# Binding the helix and strand surface of a putative restriction endonuclease

A site that mixes hydrocarbon with charge poses a chemical problem: a binder has to cover the nonpolar side chains while leaving the polar groups either a partner or access to water. This site, on a putative restriction endonuclease domain-containing protein from Synechococcaceae, presented leucines, isoleucines and valines among tyrosines, charged side chains and an exposed strand edge.

Target sequence: MTLAARLDPYIRRYTFEEFHRLIESGQIEEPNQLELIDGLLVQKMTKGERHAAYCSRLYRLLVGLVQEQAIVRTQDPVQLPPNHEPEPDFAIVRFQQDEYRSRHPQPEDIYLIIEVADSSLTYDREVKLGLYAKAGIPNYWILNLQENCLETYSLPTGSGVYQKREAYTPEEKVGIPGIRAGELSLDQVFSIG

Starting design, a 63-residue minibinder: MREKIEKILIALIEEMKPEEFSKAIEELEKEGVDPDFRRKLIDKLFIEYGPKLYQMIKEDERQ

Backbone model:
């Protein structure tokens, strides 16, 4: 019996509506620190100064490259049916006139999800990768601060894997999926150190 | 008692010991510990240690 099977009878799984009501109710201490993963409430990992610095640098570069072609969302929810609502460090999403005021982005809206990984690397590679692939997120990037590289994943399958994986060094450039003339120079990202 | 089992489960998550974790849950079931207590405990562990607990679950599935 797997641990998953052992725990399943004890798990309270939330719908999106139940999760949002719970967050709004005040019943949870620090609700902004929670993600909904497979219907489960999961506390986000602590983010340090290095993570924040790379997020700030990457944000400025992405906005400059994406401009009006898409929307750059930072640490805001994406809604992945049936019951996942993570808050990725970045999501590059299709333009919507209301800026997703009426609903969070869903898989069909998303060109790219990026996680900036320092202490979270194992979680981003093993848990979030499977979640994003099963959801059909076409492109997933891990900015790997432990190894100073960018990992890119594409061609998702319903089994929770990506069929194409590449790794880029700081001396290389990478095209931003869905963005015309949007080439990110990784030396501008990793120059922080 | 309740605080002791919680500390043990947390340590097993942090040490990535899925088999021992599963056995500890099984013992709670065998001892007839209140089902509501067991469910709330597991909910709390997912809330507070979710990323590591998920990693442990994934590691167990690979073995």
């Amino acid at each position: 019996m797997t641990l998953a099977a052992r725990l399943d009878p004890y798990i309270r799984r939330y719908t999106f509506e139940e999760f949002h009501r719970l967050i709004e109710s005040g019943q949870i201490e620090e609700p902004n620190q929670l993600e909904l993963i497979d219907g489960l409430l999961v506390q986000k990992m602590t983010k340090g100064e290095r993570h924040a610095a790379y997020c700030s640098r990457l944000y400025r570069l992405l906005v400059g490259l994406v401009q009006e072609q898409a929307i750059v969302r930072t640490q805001d929810p994406v809604q992945l049916p049936p019951n996942h609502e993570p808050e990725p460090d970045f999501a590059i999403v299709r333009f919507q006139q209301d800026e997703y005021r009426s609903r969070h982005p869903q898989p069909e809206d998303i060109y790219l999800i990026i996680e900036v990984a320092d202490s979270s690397l194992t979680y981003d590679r093993e848990v979030k990768l499977g979640l994003y692939a099963k959801a059909g997120i076409p492109n997933y990037w891990i900015l790997n601060l432990q190894e100073n590289c960018l990992e890119t994943y594409s061609l998702p399958t319903g089994s929770g894997v990506y069929q194409k994986r590449e790794a880029y060094t700081p001396e290389e450039k990478v095209g931003i999926p869905g963005i015309r003339a949007g080439e990110l120079s990784l030396d501008q990202v990793f120059s922080i150190g | 008692m309740r605080e002791k089992i919680e500390k043990i489960l947390i340590a097993l998550i942090e040490e990535m010991k899925p088999e021992e974790f599963s056995k500890a849950i099984e013992e709670l079931e065998k001892e007839g510990v209140d089902p509501d207590f067991r469910r709330k405990l597991i909910d709390k562990l997912f809330i507070e240690y979710g990323p590591k607990l998920y990693q442990m679950i994934k590691e167990d599935e690979r073995q």

All structures and binding outcomes described here were computed, and none came from an assay.

In the starting model, the binder's second helix lay against L3, R6, L7 and Y10 of the target's first helix. Its third helix ran from that same surface across the target strand bearing L40 to Q43, and on to the target helix bearing Y123, E126 and V127. Each variant was made from the best design so far and compared with it.

## The strand edge and the binder's tail

Our model suggested that I47K + Y49H, both in the third helix, enhanced recognition of the target. Like the isoleucine, K47 rested on target L41 and made a main-chain hydrogen bond to target Q43, but its longer chain also reached target L34. The main-chain bond to target L41 dropped out, as did the packing of binder Y54 against target L40 and V42. Neither residue at position 49 held a steady contact, although that did not prove that lysine supplied the gain. Both changes were carried forward.

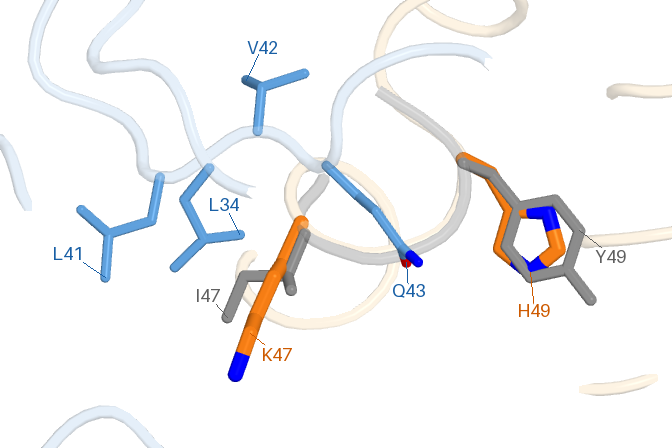
I47K + Y49H is shown near target L34, L41, V42 and Q43, with old side chains in gray, new ones in orange and target residues in blue. Throughout, dashed lines are the polar contacts of just the one model drawn; the description keeps to bonds found in a majority of the models.

In the calculations, R62I, at the end of the third helix, appeared to compromise binding. Arginine had formed a salt bridge with target E126, whereas isoleucine found no lasting partner. Several contacts shifted elsewhere, but the missing charge pair was the simplest explanation, and R62 stayed.

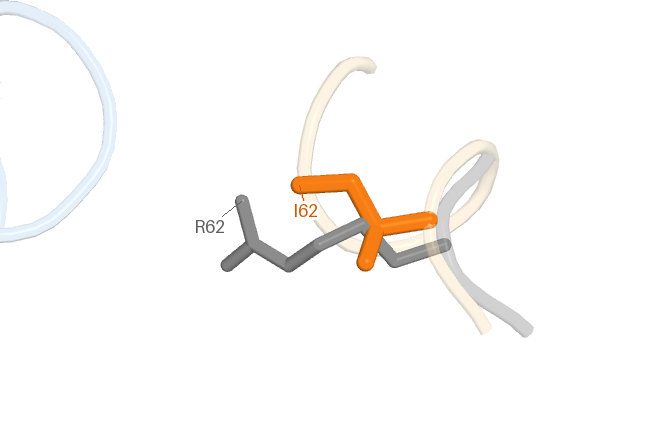
R62I is shown with the old binder laid onto the new pose and no target residue near enough to draw.

## The hydrophobic patch and its margins

What F46M was predicted to do to binding, relative to the best design so far, was reduce it. From the middle of the third helix, phenylalanine had spanned target L7, I11 and L40, while methionine reached only L40. A broad, rigid ring probably bridged the target's helix and strand better than a narrow, flexible chain. The change was dropped.

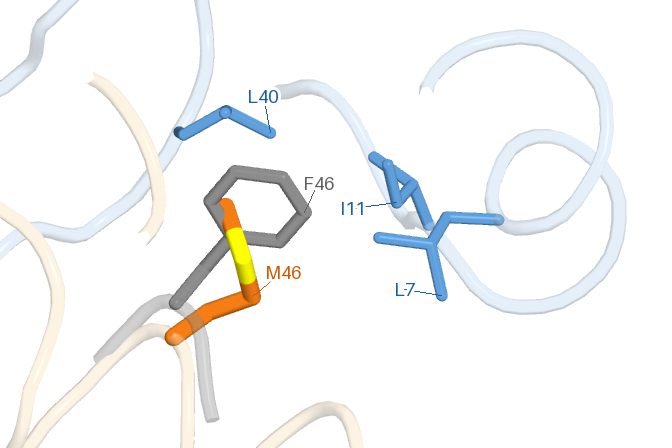
F46M is shown with target L7, I11 and L40.

P18I, early in the second helix, was computed to be roughly neutral for binding. Proline had only grazed target L3, and isoleucine made no persistent contact, so little was lost at the interface. Proline was retained.

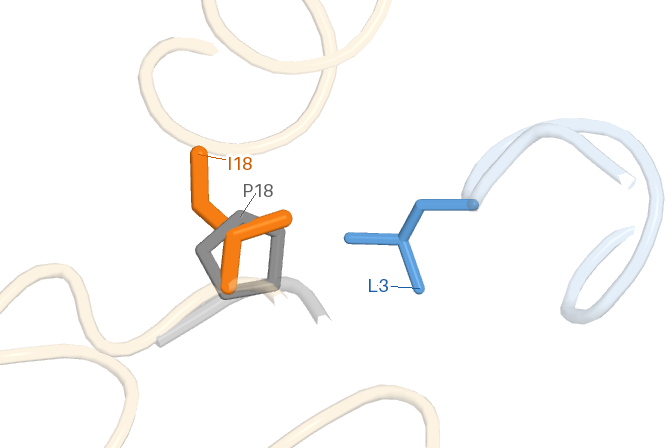
P18I is shown beside target L3.

R39A + K47W, in the third helix, appeared detrimental to predicted binding. Alanine gave up most of the arginine's packing against target Y10. Tryptophan kept the lysine's contacts with target L34, L41 and Q43 and added target I28. The loss at Y10 may have outweighed that addition, or the indole may have been a poor fit itself. The pair could not distinguish these readings, and neither change was kept.

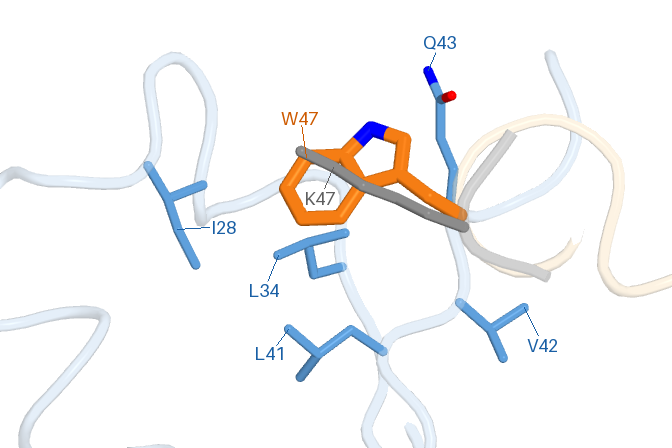
K47W is shown with target I28, L34, L41, V42 and Q43.

Our model suggested that P18S severely hindered recognition of the target. The variant could not be placed reliably in a complex, and proline's faint contact with target L3 did not explain so large an effect. Since isoleucine had been tolerated, the binder may have needed a nonpolar side chain here to organize its own fold. P18 remained.

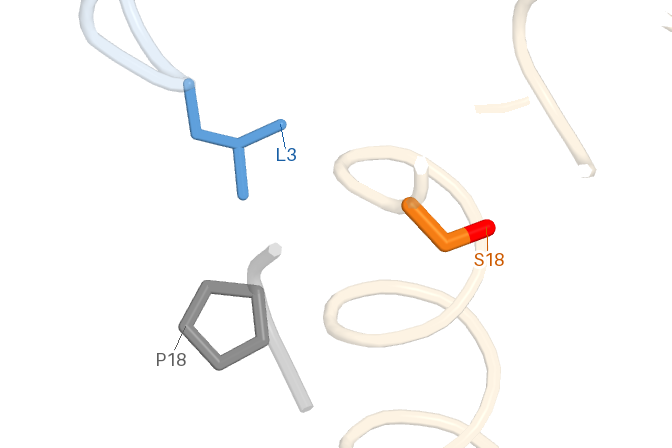
P18S is shown near target L3, with the variant laid onto the earlier design's pose.

By the calculations, K47R + K58S, both in the third helix, appeared to be neutral. Arginine packed against target L41 and made main-chain hydrogen bonds to target L41 and Q43, but lacked lysine's contact with target L34. K58 had only brushed target E126 and V127, and serine still brushed E126. Binder E26 also lost its packing against target R6. A conservative exchange paired with a peripheral one plausibly altered little overall, and neither was adopted.

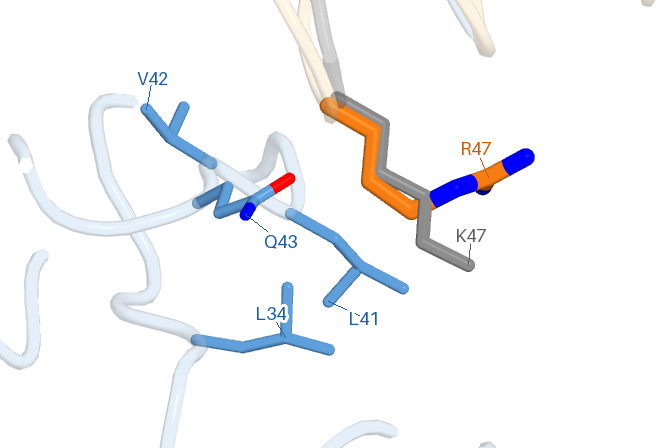
K47R is shown with target L34, L41, V42 and Q43.

## The target's first helix and the neighboring strand

The modelled effect of E26W, in the second helix, was to reduce binding. Glutamate had both packed against target R6 and formed a salt bridge with it, whereas tryptophan hardly met it. Farther away, binder Q55 lost its hold on target Y123, and binder M56 left target L3. An indole can stack on arginine, but here it apparently could not replace the opposite charge, so E26 stayed.

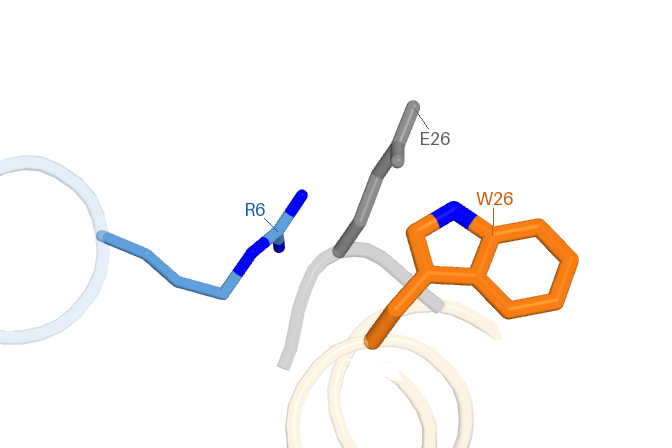
E26W is shown beside target R6.

F46W was predicted to be unfavorable for binding. The larger ring retained target I11 and L40 but lost target L7, and binder E59 came close to the like charge of target E126. Methionine had shown both of these faults too, which suggested that the patch favored the particular shape of phenylalanine over hydrophobicity or aromaticity alone. F46 was kept.

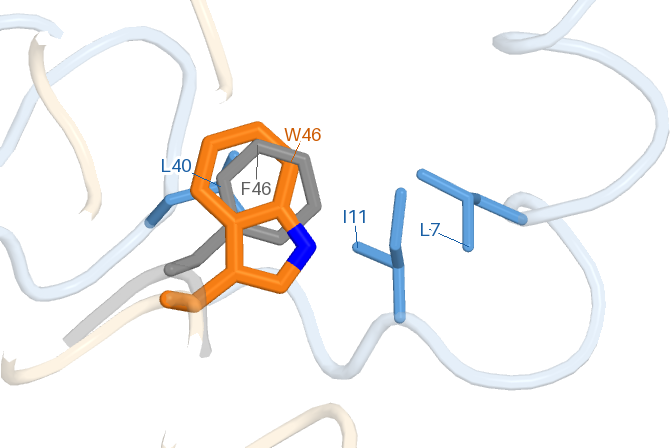
F46W is shown with target L7, I11 and L40.

E29D + G50V appeared highly detrimental to computed binding, and gave no trustworthy bound arrangement. In the second helix, E29 had formed a salt bridge with target R6 while hydrogen bonding to and packing against target Y10. In the third, G50 had just skimmed target V42. Aspartate may have been too short, valine too bulky, or both, and the pair was discarded.

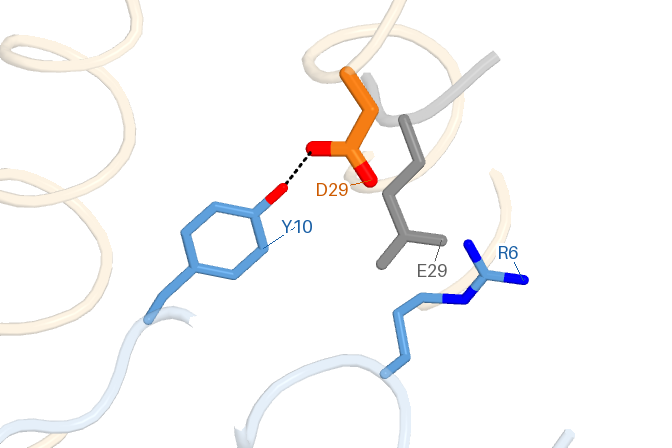
E29D is shown with target R6 and Y10.

Our model suggested that Y54T, in the third helix, greatly hindered recognition of the target. Tyrosine had packed against target I37 and V127 and hydrogen bonded to the I37 backbone. Threonine kept only V127, and the adjacent binder Q55 lost its contacts with target Y123. Although threonine also carries a hydroxyl, it probably lacked the reach to span these surfaces. Y54 stayed.

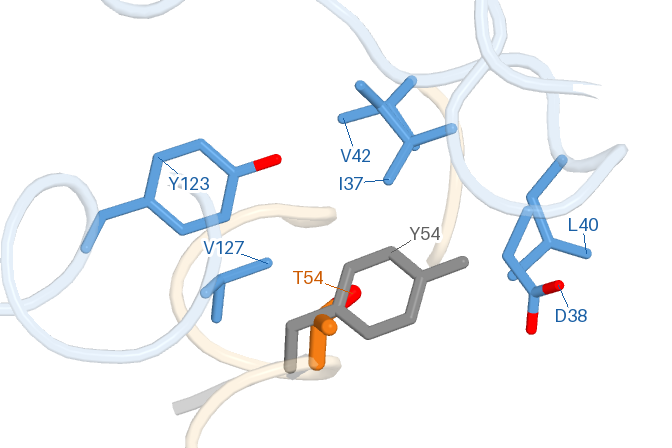
Y54T is shown among target I37, D38, L40, V42, Y123 and V127.

In the calculations, G50E appeared to compromise binding severely. Glycine had lain in glancing contact with target V42, and with glutamate no dependable complex emerged. There was probably little room for a side chain, least of all a charged one beside valine. Crowding would also fit the earlier variant containing G50V, without clearing E29D. Glycine was retained.

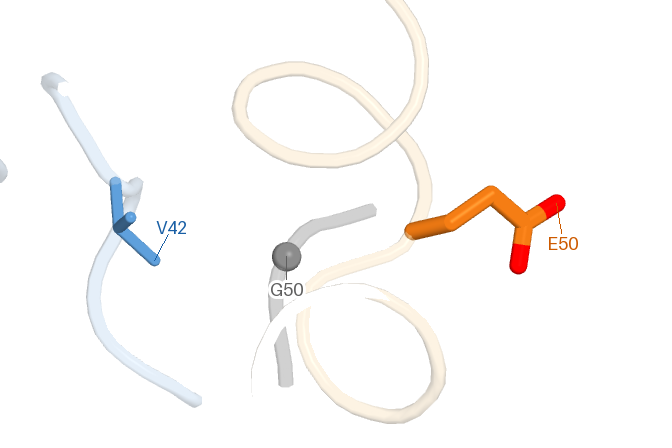
G50E is shown near target V42, with the variant laid onto the earlier design's pose.

What I25Y, in the second helix, did to predicted binding was reduce it. Isoleucine had rested against target R6 and Y10, while tyrosine lay against target R6 and L7. Binder F46 lost its own contact with L7, suggesting that the new ring intruded on a surface already well covered. The change was dropped.

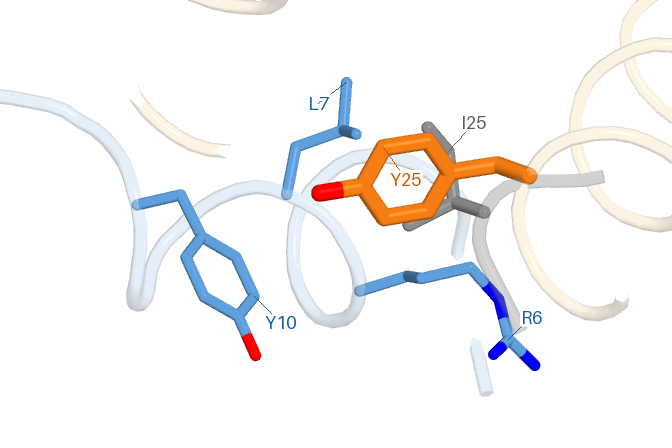
I25Y is shown with target R6, L7 and Y10.

## Along the binder's third helix

R38M was computed to be strongly favorable for binding. Arginine had hydrogen bonded to target Y10 and packed against it, and methionine kept only the packing, so the contacts alone did not explain the gain. Perhaps a neutral thioether covered the ring without the cost of stripping water from a charge, or removing that charge eased the approach to a helix bearing target R6. M38 was carried forward.

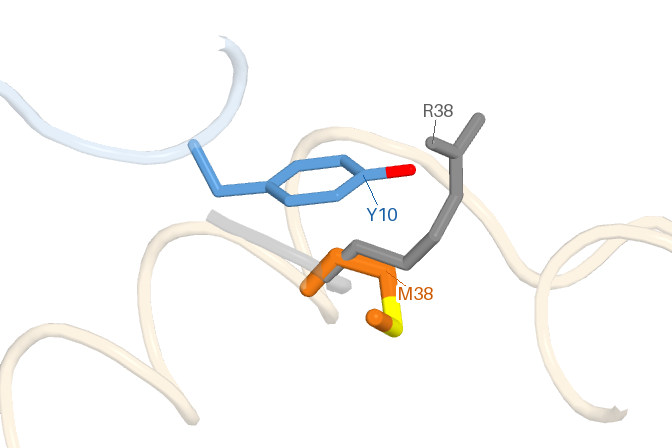
R38M is shown beside target Y10.

Q55L + K58V appeared detrimental to modelled binding. Glutamine had packed against target T122 and Y123 and hydrogen bonded to the Y123 backbone. Leucine, with no polar group on its side chain, lay against target T122 and E126 instead. Valine, like lysine, only grazed target E126 and V127, and some packing shifted elsewhere. Losing Y123 was a plausible cause, though the changes were not tested separately. Neither was kept.

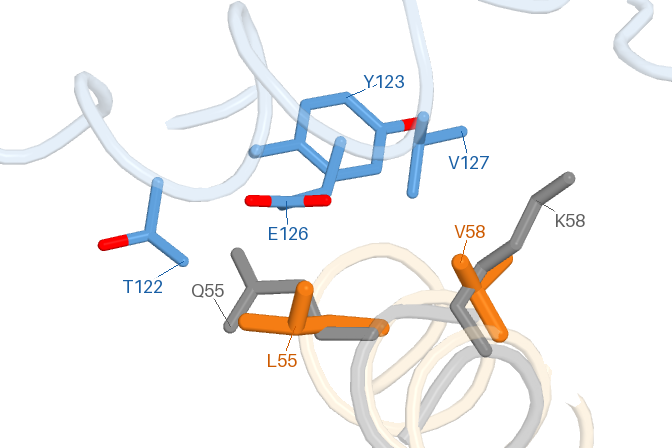
Q55L + K58V is shown with target T122, Y123, E126 and V127.

Our model suggested that I42F sharply hindered recognition of the target. Both side chains packed against target L7 and Y10, so the visible differences lay elsewhere. Binder Y54 switched its hydrogen bond from the target I37 backbone to target D38, binder Q55 lost target Y123, and binder R39 gained a bond to the backbone of target P9. The larger ring may have levered the whole helix out of position, and I42 stayed.

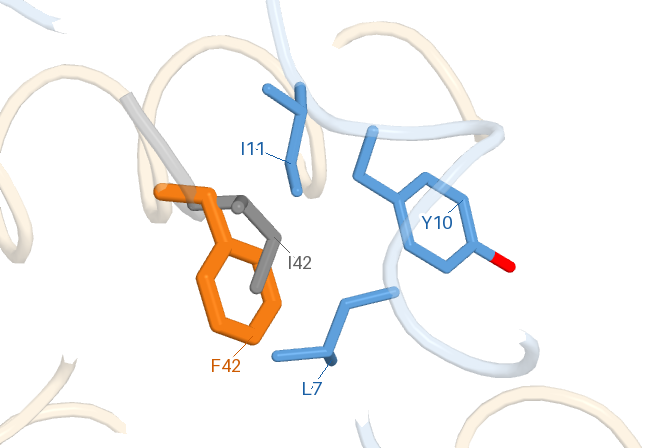
I42F is shown with target L7, Y10 and I11.

By the calculations, R62E appeared to compromise binding. The salt bridge to target E126 vanished, and glutamate held no steady contact. Binder K58 gained a hydrogen bond to the E126 backbone, while binder K47 lost a main-chain bond to target L41. Together with R62I, this pointed to a preference for positive charge here, and arginine remained.

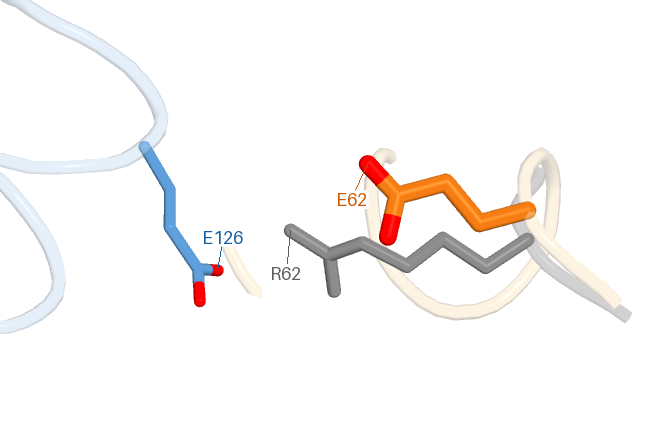
R62E is shown with target E126.

The predicted effect of D43H, relative to the best design so far, was to improve binding. Aspartate had made only slight contact with target Y14. Histidine packed against target R12 and hydrogen bonded to its backbone, probably because imidazole offers both a flat face and a hydrogen-bond donor, which a carboxylate lacks. The change extended the interface along this target loop and was kept.

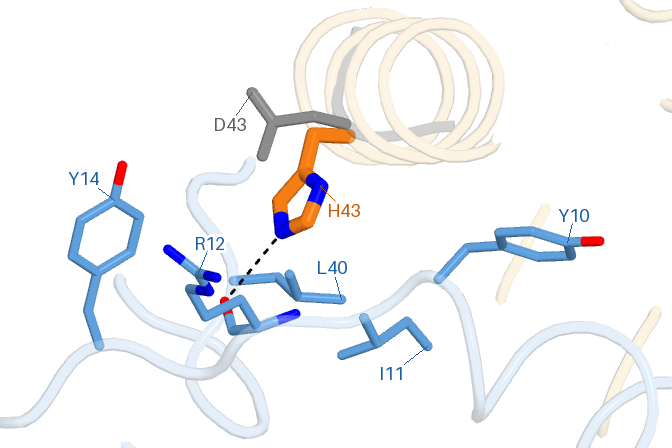
D43H is shown with target Y10, I11, R12, Y14 and L40.

## The whole interface

The best design overall carried R38M + D43H + I47K + Y49H. It was predicted to bind far better than the starting design, and its interface was modelled with confidence.

Final sequence: MREKIEKILIALIEEMKPEEFSKAIEELEKEGVDPDFMRKLIHKLFKEHGPKLYQMIKEDERQ

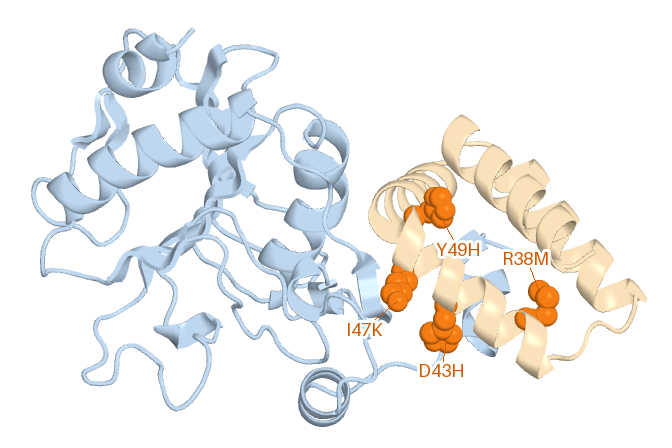
The final complex is shown with the target in pale blue, the binder in pale orange and the side chains that differ from the start as orange spheres.

The predictions favored closely sized nonpolar side chains against the target's first helix: binder I25 beside target R6, M38 on target Y10, I42 on target L7 and Y10, and F46 across target L7, I11 and L40. Binder F21, M56 and I57 covered target L3 but were never varied. At the strand edge, binder position 47 supplied main-chain hydrogen bonds, and designs with lysine or arginine there fared similarly, although it was only ever changed alongside another position.

Around this core, the predictions favored polar groups with definite partners. Binder E26 and E29 faced target R6, and binder R62 faced target E126. Binder H43, Y54 and Q55 each combined packing with a hydrogen bond to the target backbone, at R12, I37 and Y123 respectively. The models argued against breaking the charge pairs, placing larger rings at binder positions 25, 42 or 46, trading F46 for a flexible chain, or shortening Y54. They also favored care at binder positions that scarcely met the target, with a nonpolar residue at 18 and glycine at 50.